Minibinder design against UPF0102 protein A2W20_02185

The target is UPF0102 protein A2W20_02185, from bacteria of the candidate phyla.

Target sequence: MTDVRRTTRALGRAGEDIACEYLERKKYTILARGFRLFRGEIDIIARDGDVLVFVEVKARADESHGRPEESVTPGKQRQIRRIAQGYLLANPCPGVDCRFDVIAILFRGEHDHRLEHFVDAF

Starting binder: SREAKEFAKKLEKELQAGNITTAEITVIAIKFYNTAMNPASSAKEKRDGLAHAIELNKVLAKNTPPGDDREFFRESAEYLESL

All structures and binding effects described here were predicted by computation, and none was measured.

Trial 1. F72Y/E75R changed two residues on the binder's fourth helix. F72 had rested against target L37, F38, R39 and R82, and E75 had formed a salt bridge with R39. The variant was less likely to bind, by the model, so the starting design remained the reference. No reliable binding pose emerged. Placing an arginine opposite target R39 may have turned attraction into repulsion, though the tyrosine could also have contributed.

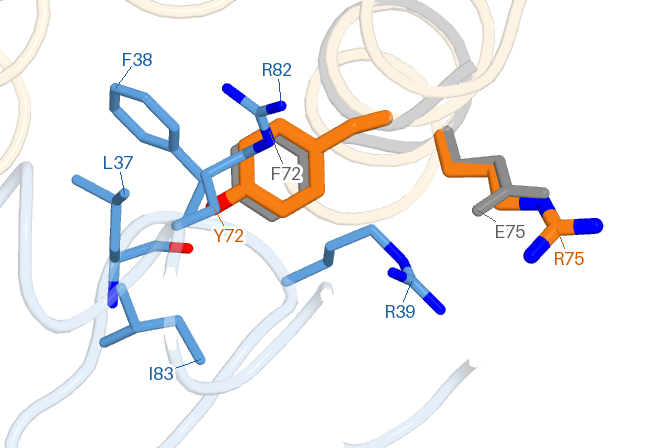
F72Y/E75R near target F38, R39 and R82, with old side chains gray, new ones orange and target residues blue. Throughout, dashed lines are the polar contacts of just the one model drawn; the text follows the consensus of the predictions, so the two can differ.

Trial 2. P66R/F72W combined a mutation in a binder loop, where P66 had no persistent target contact, with another replacement of F72. The modelled interface improved greatly, and this variant became the reference. W72 lay against target F38, Q79 and R82, while R66 also lacked lasting contacts. On the binder's second helix, T26 moved from target L89 to R82, and I30 gained F38 and Q85. The broader tryptophan ring plausibly covered this surface better, although an indirect effect of R66 could not be excluded.

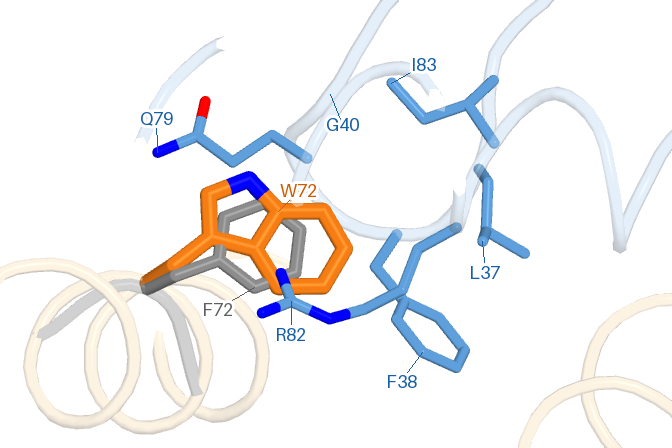
F72W with target L37, F38, Q79 and R82.

Trial 3. I30M/E75Q altered the binder's I30, which sat among target L37, F38, Q85, G86 and L89, and removed the charge that paired E75 with target R39. The result was expected to be a much weaker binder. M30 reached target F35 but lost Q85 and L89, and Q75 held R39 through a hydrogen bond in place of the salt bridge. Weaker charge attraction or a poorer fit of the flexible methionine could explain the decline.

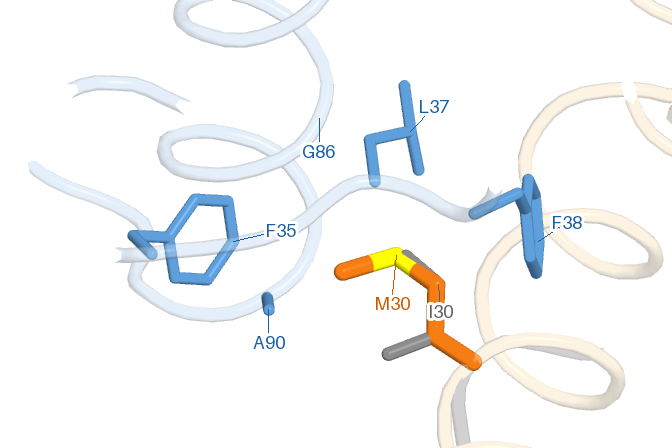
I30M with target F35, L37, F38 and G86.

Trial 4. A29W/I30L enlarged the binder's A29, which only grazed target F38, and reshaped its well-packed neighbor I30. The modelled interaction got far weaker. The binder adopted another pose, with W29 against target L37 and L30 only brushing L37 and A90. There may have been no room for tryptophan in the earlier arrangement, or leucine may have lacked the shape that suited position 30.

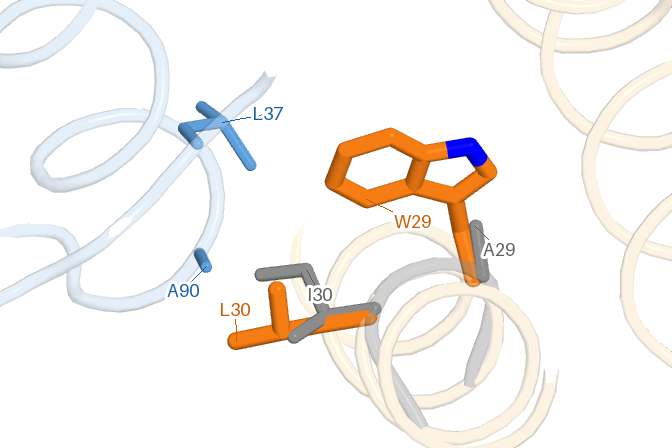
A29W/I30L with target L37 and A90.

Trial 5. V27F/D68L put larger hydrophobic groups at two peripheral binder positions. V27 had made slight contact with target Q85 and L89, and D68 with G75. The modelled interface deteriorated. F27 packed against target L89, while L68 merely skimmed G75 and R78. These contacts did not explain the loss, though removing a negative charge near the target's arginines may have mattered.

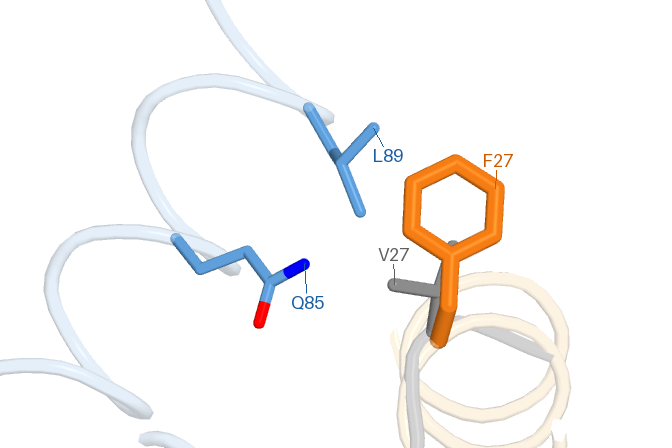
V27F with target Q85 and L89.

Trial 6. N34L/Y79M replaced the binder's N34, which hydrogen-bonded to the backbone of target G86, and Y79, which lay against target F38 and R39. This variant was more likely to bind, by the model, and became the reference, retaining P66R/F72W. L34 packed against target L89 and A90, M79 kept only F38, and binder I30 lost Q85. Covering the nonpolar end of the target helix may have been worth more than the hydrogen bond, but neither mutation was tried alone.

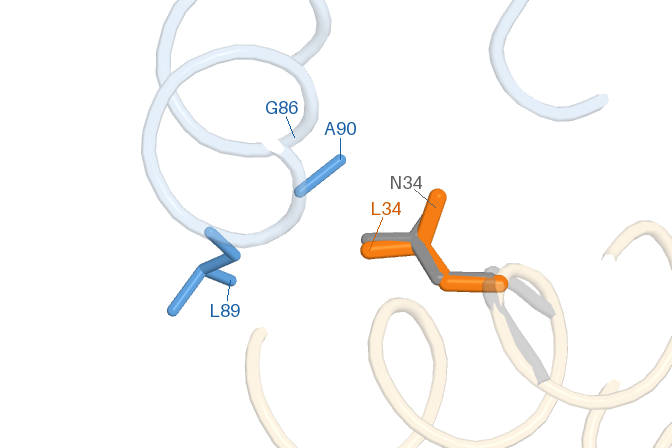
N34L with target G86, L89 and A90.

Trial 7. Y33L/E75I removed the binder's aromatic contact with target L37 and F38, along with its salt bridge to R39. A much weaker binder was predicted. The pose changed, taking L33 to target Q85, L88 and L89 and leaving I75 without a regular partner. Giving up both holds on the target's L37 to R39 stretch probably let the binder slip.

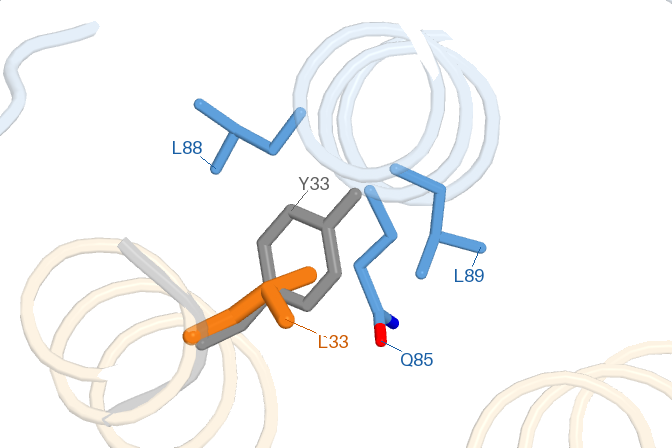
Y33L with target Q85, L88 and L89.

Trial 8. A29D/D69Y added a charge at the binder's A29, at the edge of target F38, and removed one from D69, which formed salt bridges with target R78 and R82. By the model, binding became far less likely, and no dependable pose was found. Aspartate is costly to bury beside a hydrophobic ring, and tyrosine cannot balance the arginines' charge, so either mutation could have been responsible.

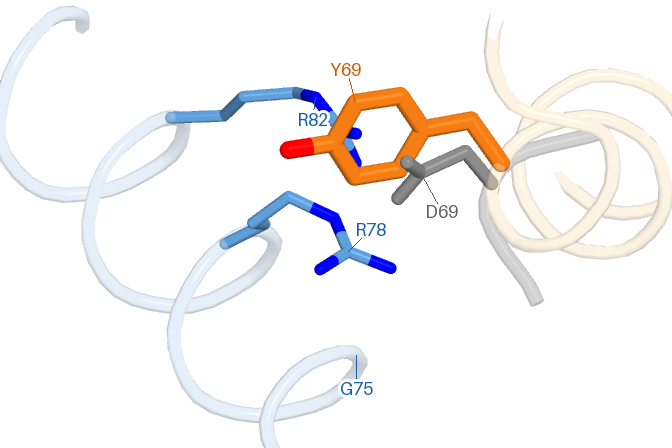
D69Y near target G75, R78 and R82.

Trial 9. I30E/A53E introduced glutamates at the binder's I30, which touched target L37, F38, G86 and L89, and at A53 on the third helix, which had no consistent target contact. The modelled interface deteriorated sharply. The binder could not be placed with confidence. Although the target site is rich in arginine, position 30 faced its nonpolar part, where a carboxylate would probably lose water without finding a partner.

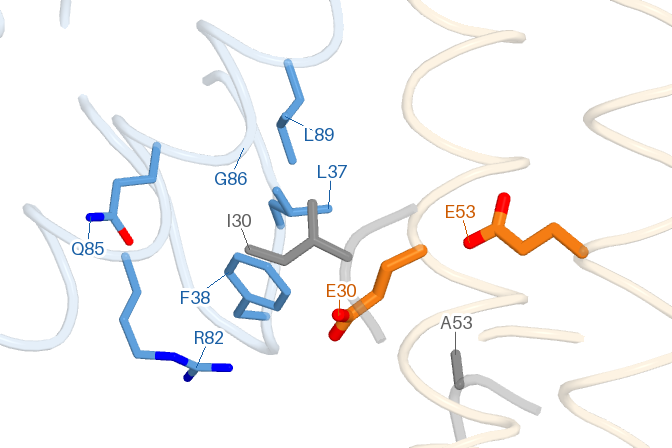
I30E/A53E near target L37, F38, G86 and L89.

Trial 10. A53L/F73L enlarged the binder's A53, still outside the target contacts, and trimmed F73, which rested on target R82. The modelled interaction weakened greatly, leaving no trustworthy pose. An aromatic face can lie favorably against arginine in a way that leucine cannot. Alternatively, the added bulk at position 53 may have disturbed the binder's own helices.

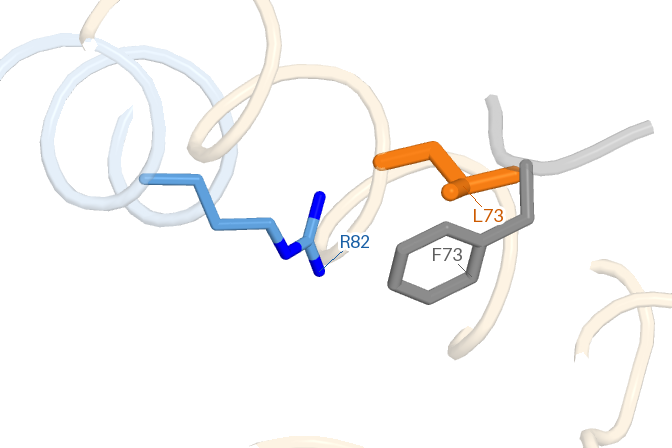
F73L near target R82.

Trial 11. W72I/M79H exchanged the binder's W72, which spanned target F38, R39, Q79 and R82, and M79, which touched F38. The variant was expected to bind much more weakly. I72 retained only target Q79. H79 packed against F38 and R39 and hydrogen-bonded to the F38 backbone, but binder S76 lost its packing and hydrogen bond with R39. The new histidine contacts apparently could not make up for these losses.

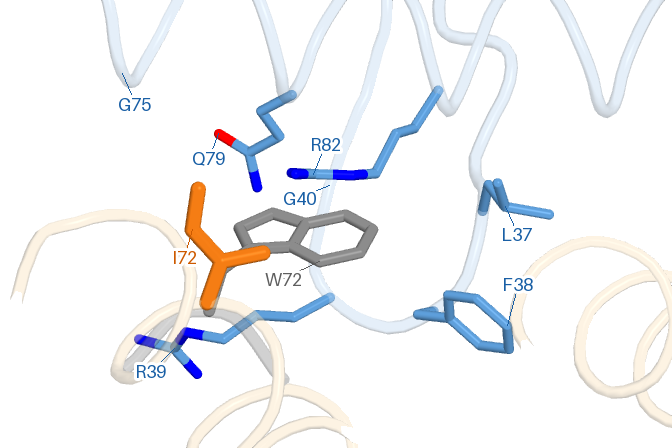
W72I with target F38, R39, Q79 and R82.

Trial 12. T26Y/F73Q changed two binder residues that both packed against target R82. The model made this variant far less likely to bind and gave it no credible pose. Tyrosine may have crowded the arginine from the second helix, while glutamine removed the aromatic surface offered by the fourth.

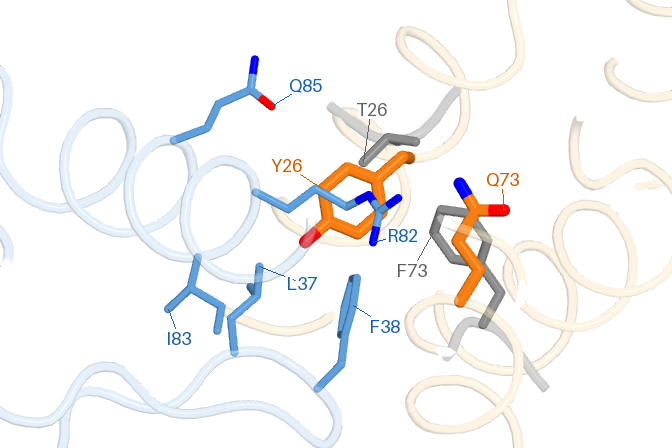
T26Y/F73Q near target F38, R82 and Q85.

Trial 13. I30K/S76Y replaced the binder's I30, in the hydrophobic patch between target L37 and L89, and S76, which fitted against target F38 and R39 and hydrogen-bonded to the R39 backbone. The modelled interface became much worse. With no settled pose to inspect, the plausible causes were a charge buried at position 30 and a ring too large for position 76.

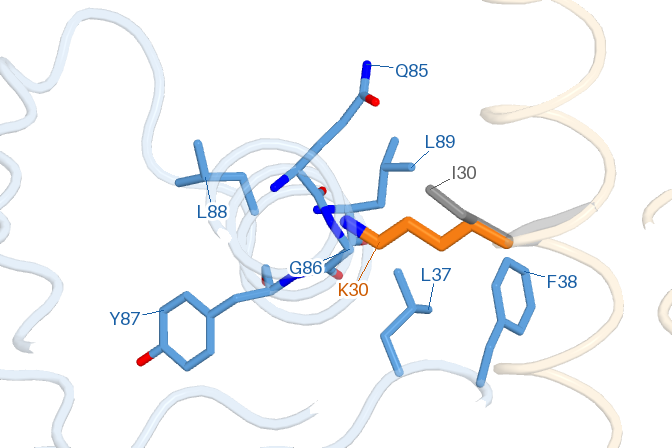
I30K near target L37, F38, G86 and L89.

Trial 14. D69Y/F73D removed the binder's salt bridges from D69 to target R78 and R82, and put an aspartate where F73 had packed against R82. Predicted binding fell steeply, and the pose was again uncertain. An acid one helical turn along evidently did not make up for losing both the original charge and the ring, which suggested that placement mattered as well as net charge.

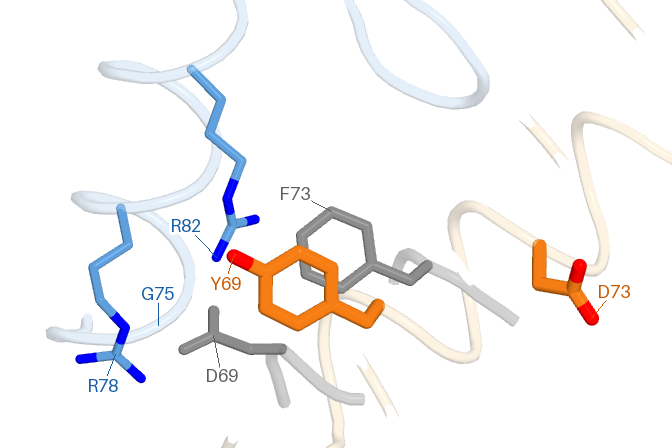
D69Y/F73D near target G75, R78 and R82.

Trial 15. Y33N/S76A shortened the binder's Y33, which lay on target L37 and F38, and deleted the hydroxyl of S76, the hydrogen-bond partner of the target R39 backbone. The modelled interaction got much weaker. In a new pose, N33 touched target L88 and hydrogen-bonded to the Q85 backbone, while A76 had no stable contact. As in trial 7, the shift hinted that Y33 helped position the binder, though both trials included a second mutation.

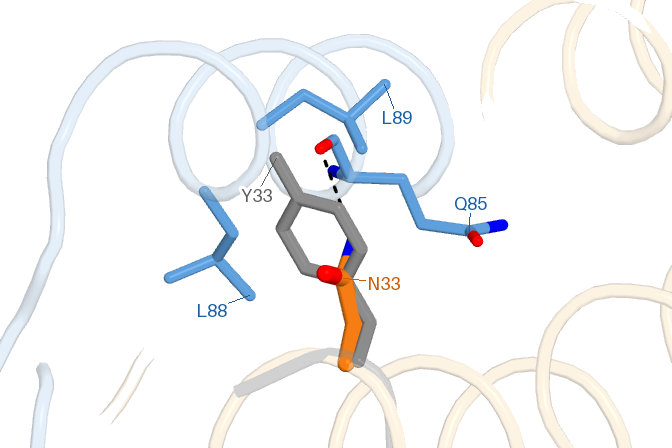
Y33N with target Q85, L88 and L89.

Trial 16. A29I/S76T introduced branched side chains at the binder's A29, in marginal contact with target F38, and at S76, beside F38 and R39. This variant was expected to be a far weaker binder. I29 and T76 both packed against target F38, but T76 lacked the hydrogen bond to R39, and binder N57 lost F38. The added bulk may have crowded F38 and kept the threonine hydroxyl from the target backbone.

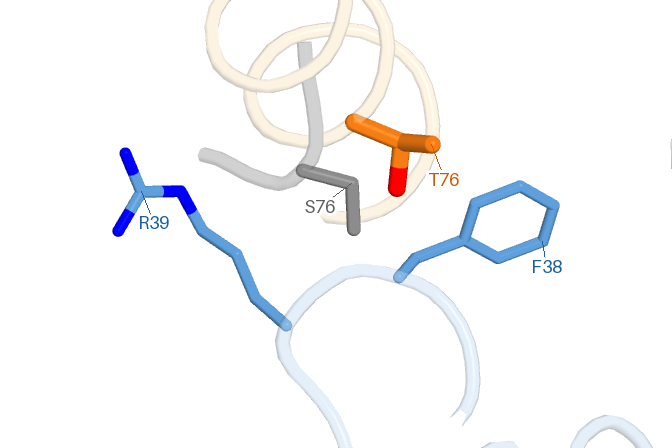
S76T with target F38 and R39.

The best design was the reference from trial 6, carrying N34L/P66R/F72W/Y79M. It had a confidently modelled interface and was predicted to be a much stronger binder than the starting design.

Final binder: SREAKEFAKKLEKELQAGNITTAEITVIAIKFYLTAMNPASSAKEKRDGLAHAIELNKVLAKNTPRGDDREWFRESAEMLESL

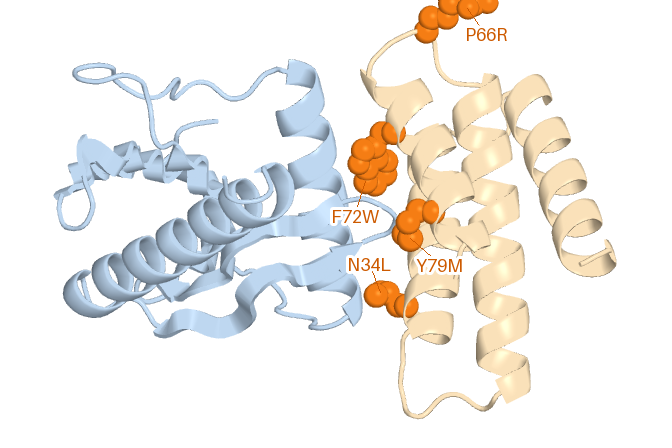
The final complex, with the target pale blue, the binder pale orange and the mutated side chains as orange spheres.

The predictions favored a binder that enclosed target F38, using I30, Y33, N57, W72, S76, M79 and L80. They favored isoleucine at binder position 30, tyrosine at 33 and tryptophan at 72, with leucine at 34 extending the hydrophobic contact to target L89 and A90. Around that center, the preferred binder met the target's arginines with acids: D69 for R78 and R82, and E75 for R39. Binder T26 and the ring of F73 also packed against R82, while the small S76 reached the R39 backbone.

The predictions disfavored charge at binder position 30, extra bulk at 29 or 76, loss of the rings at 33, 72 or 73, and removal of the acids at 69 or 75. Because every trial paired two mutations, these preferences remained inferences from combined effects.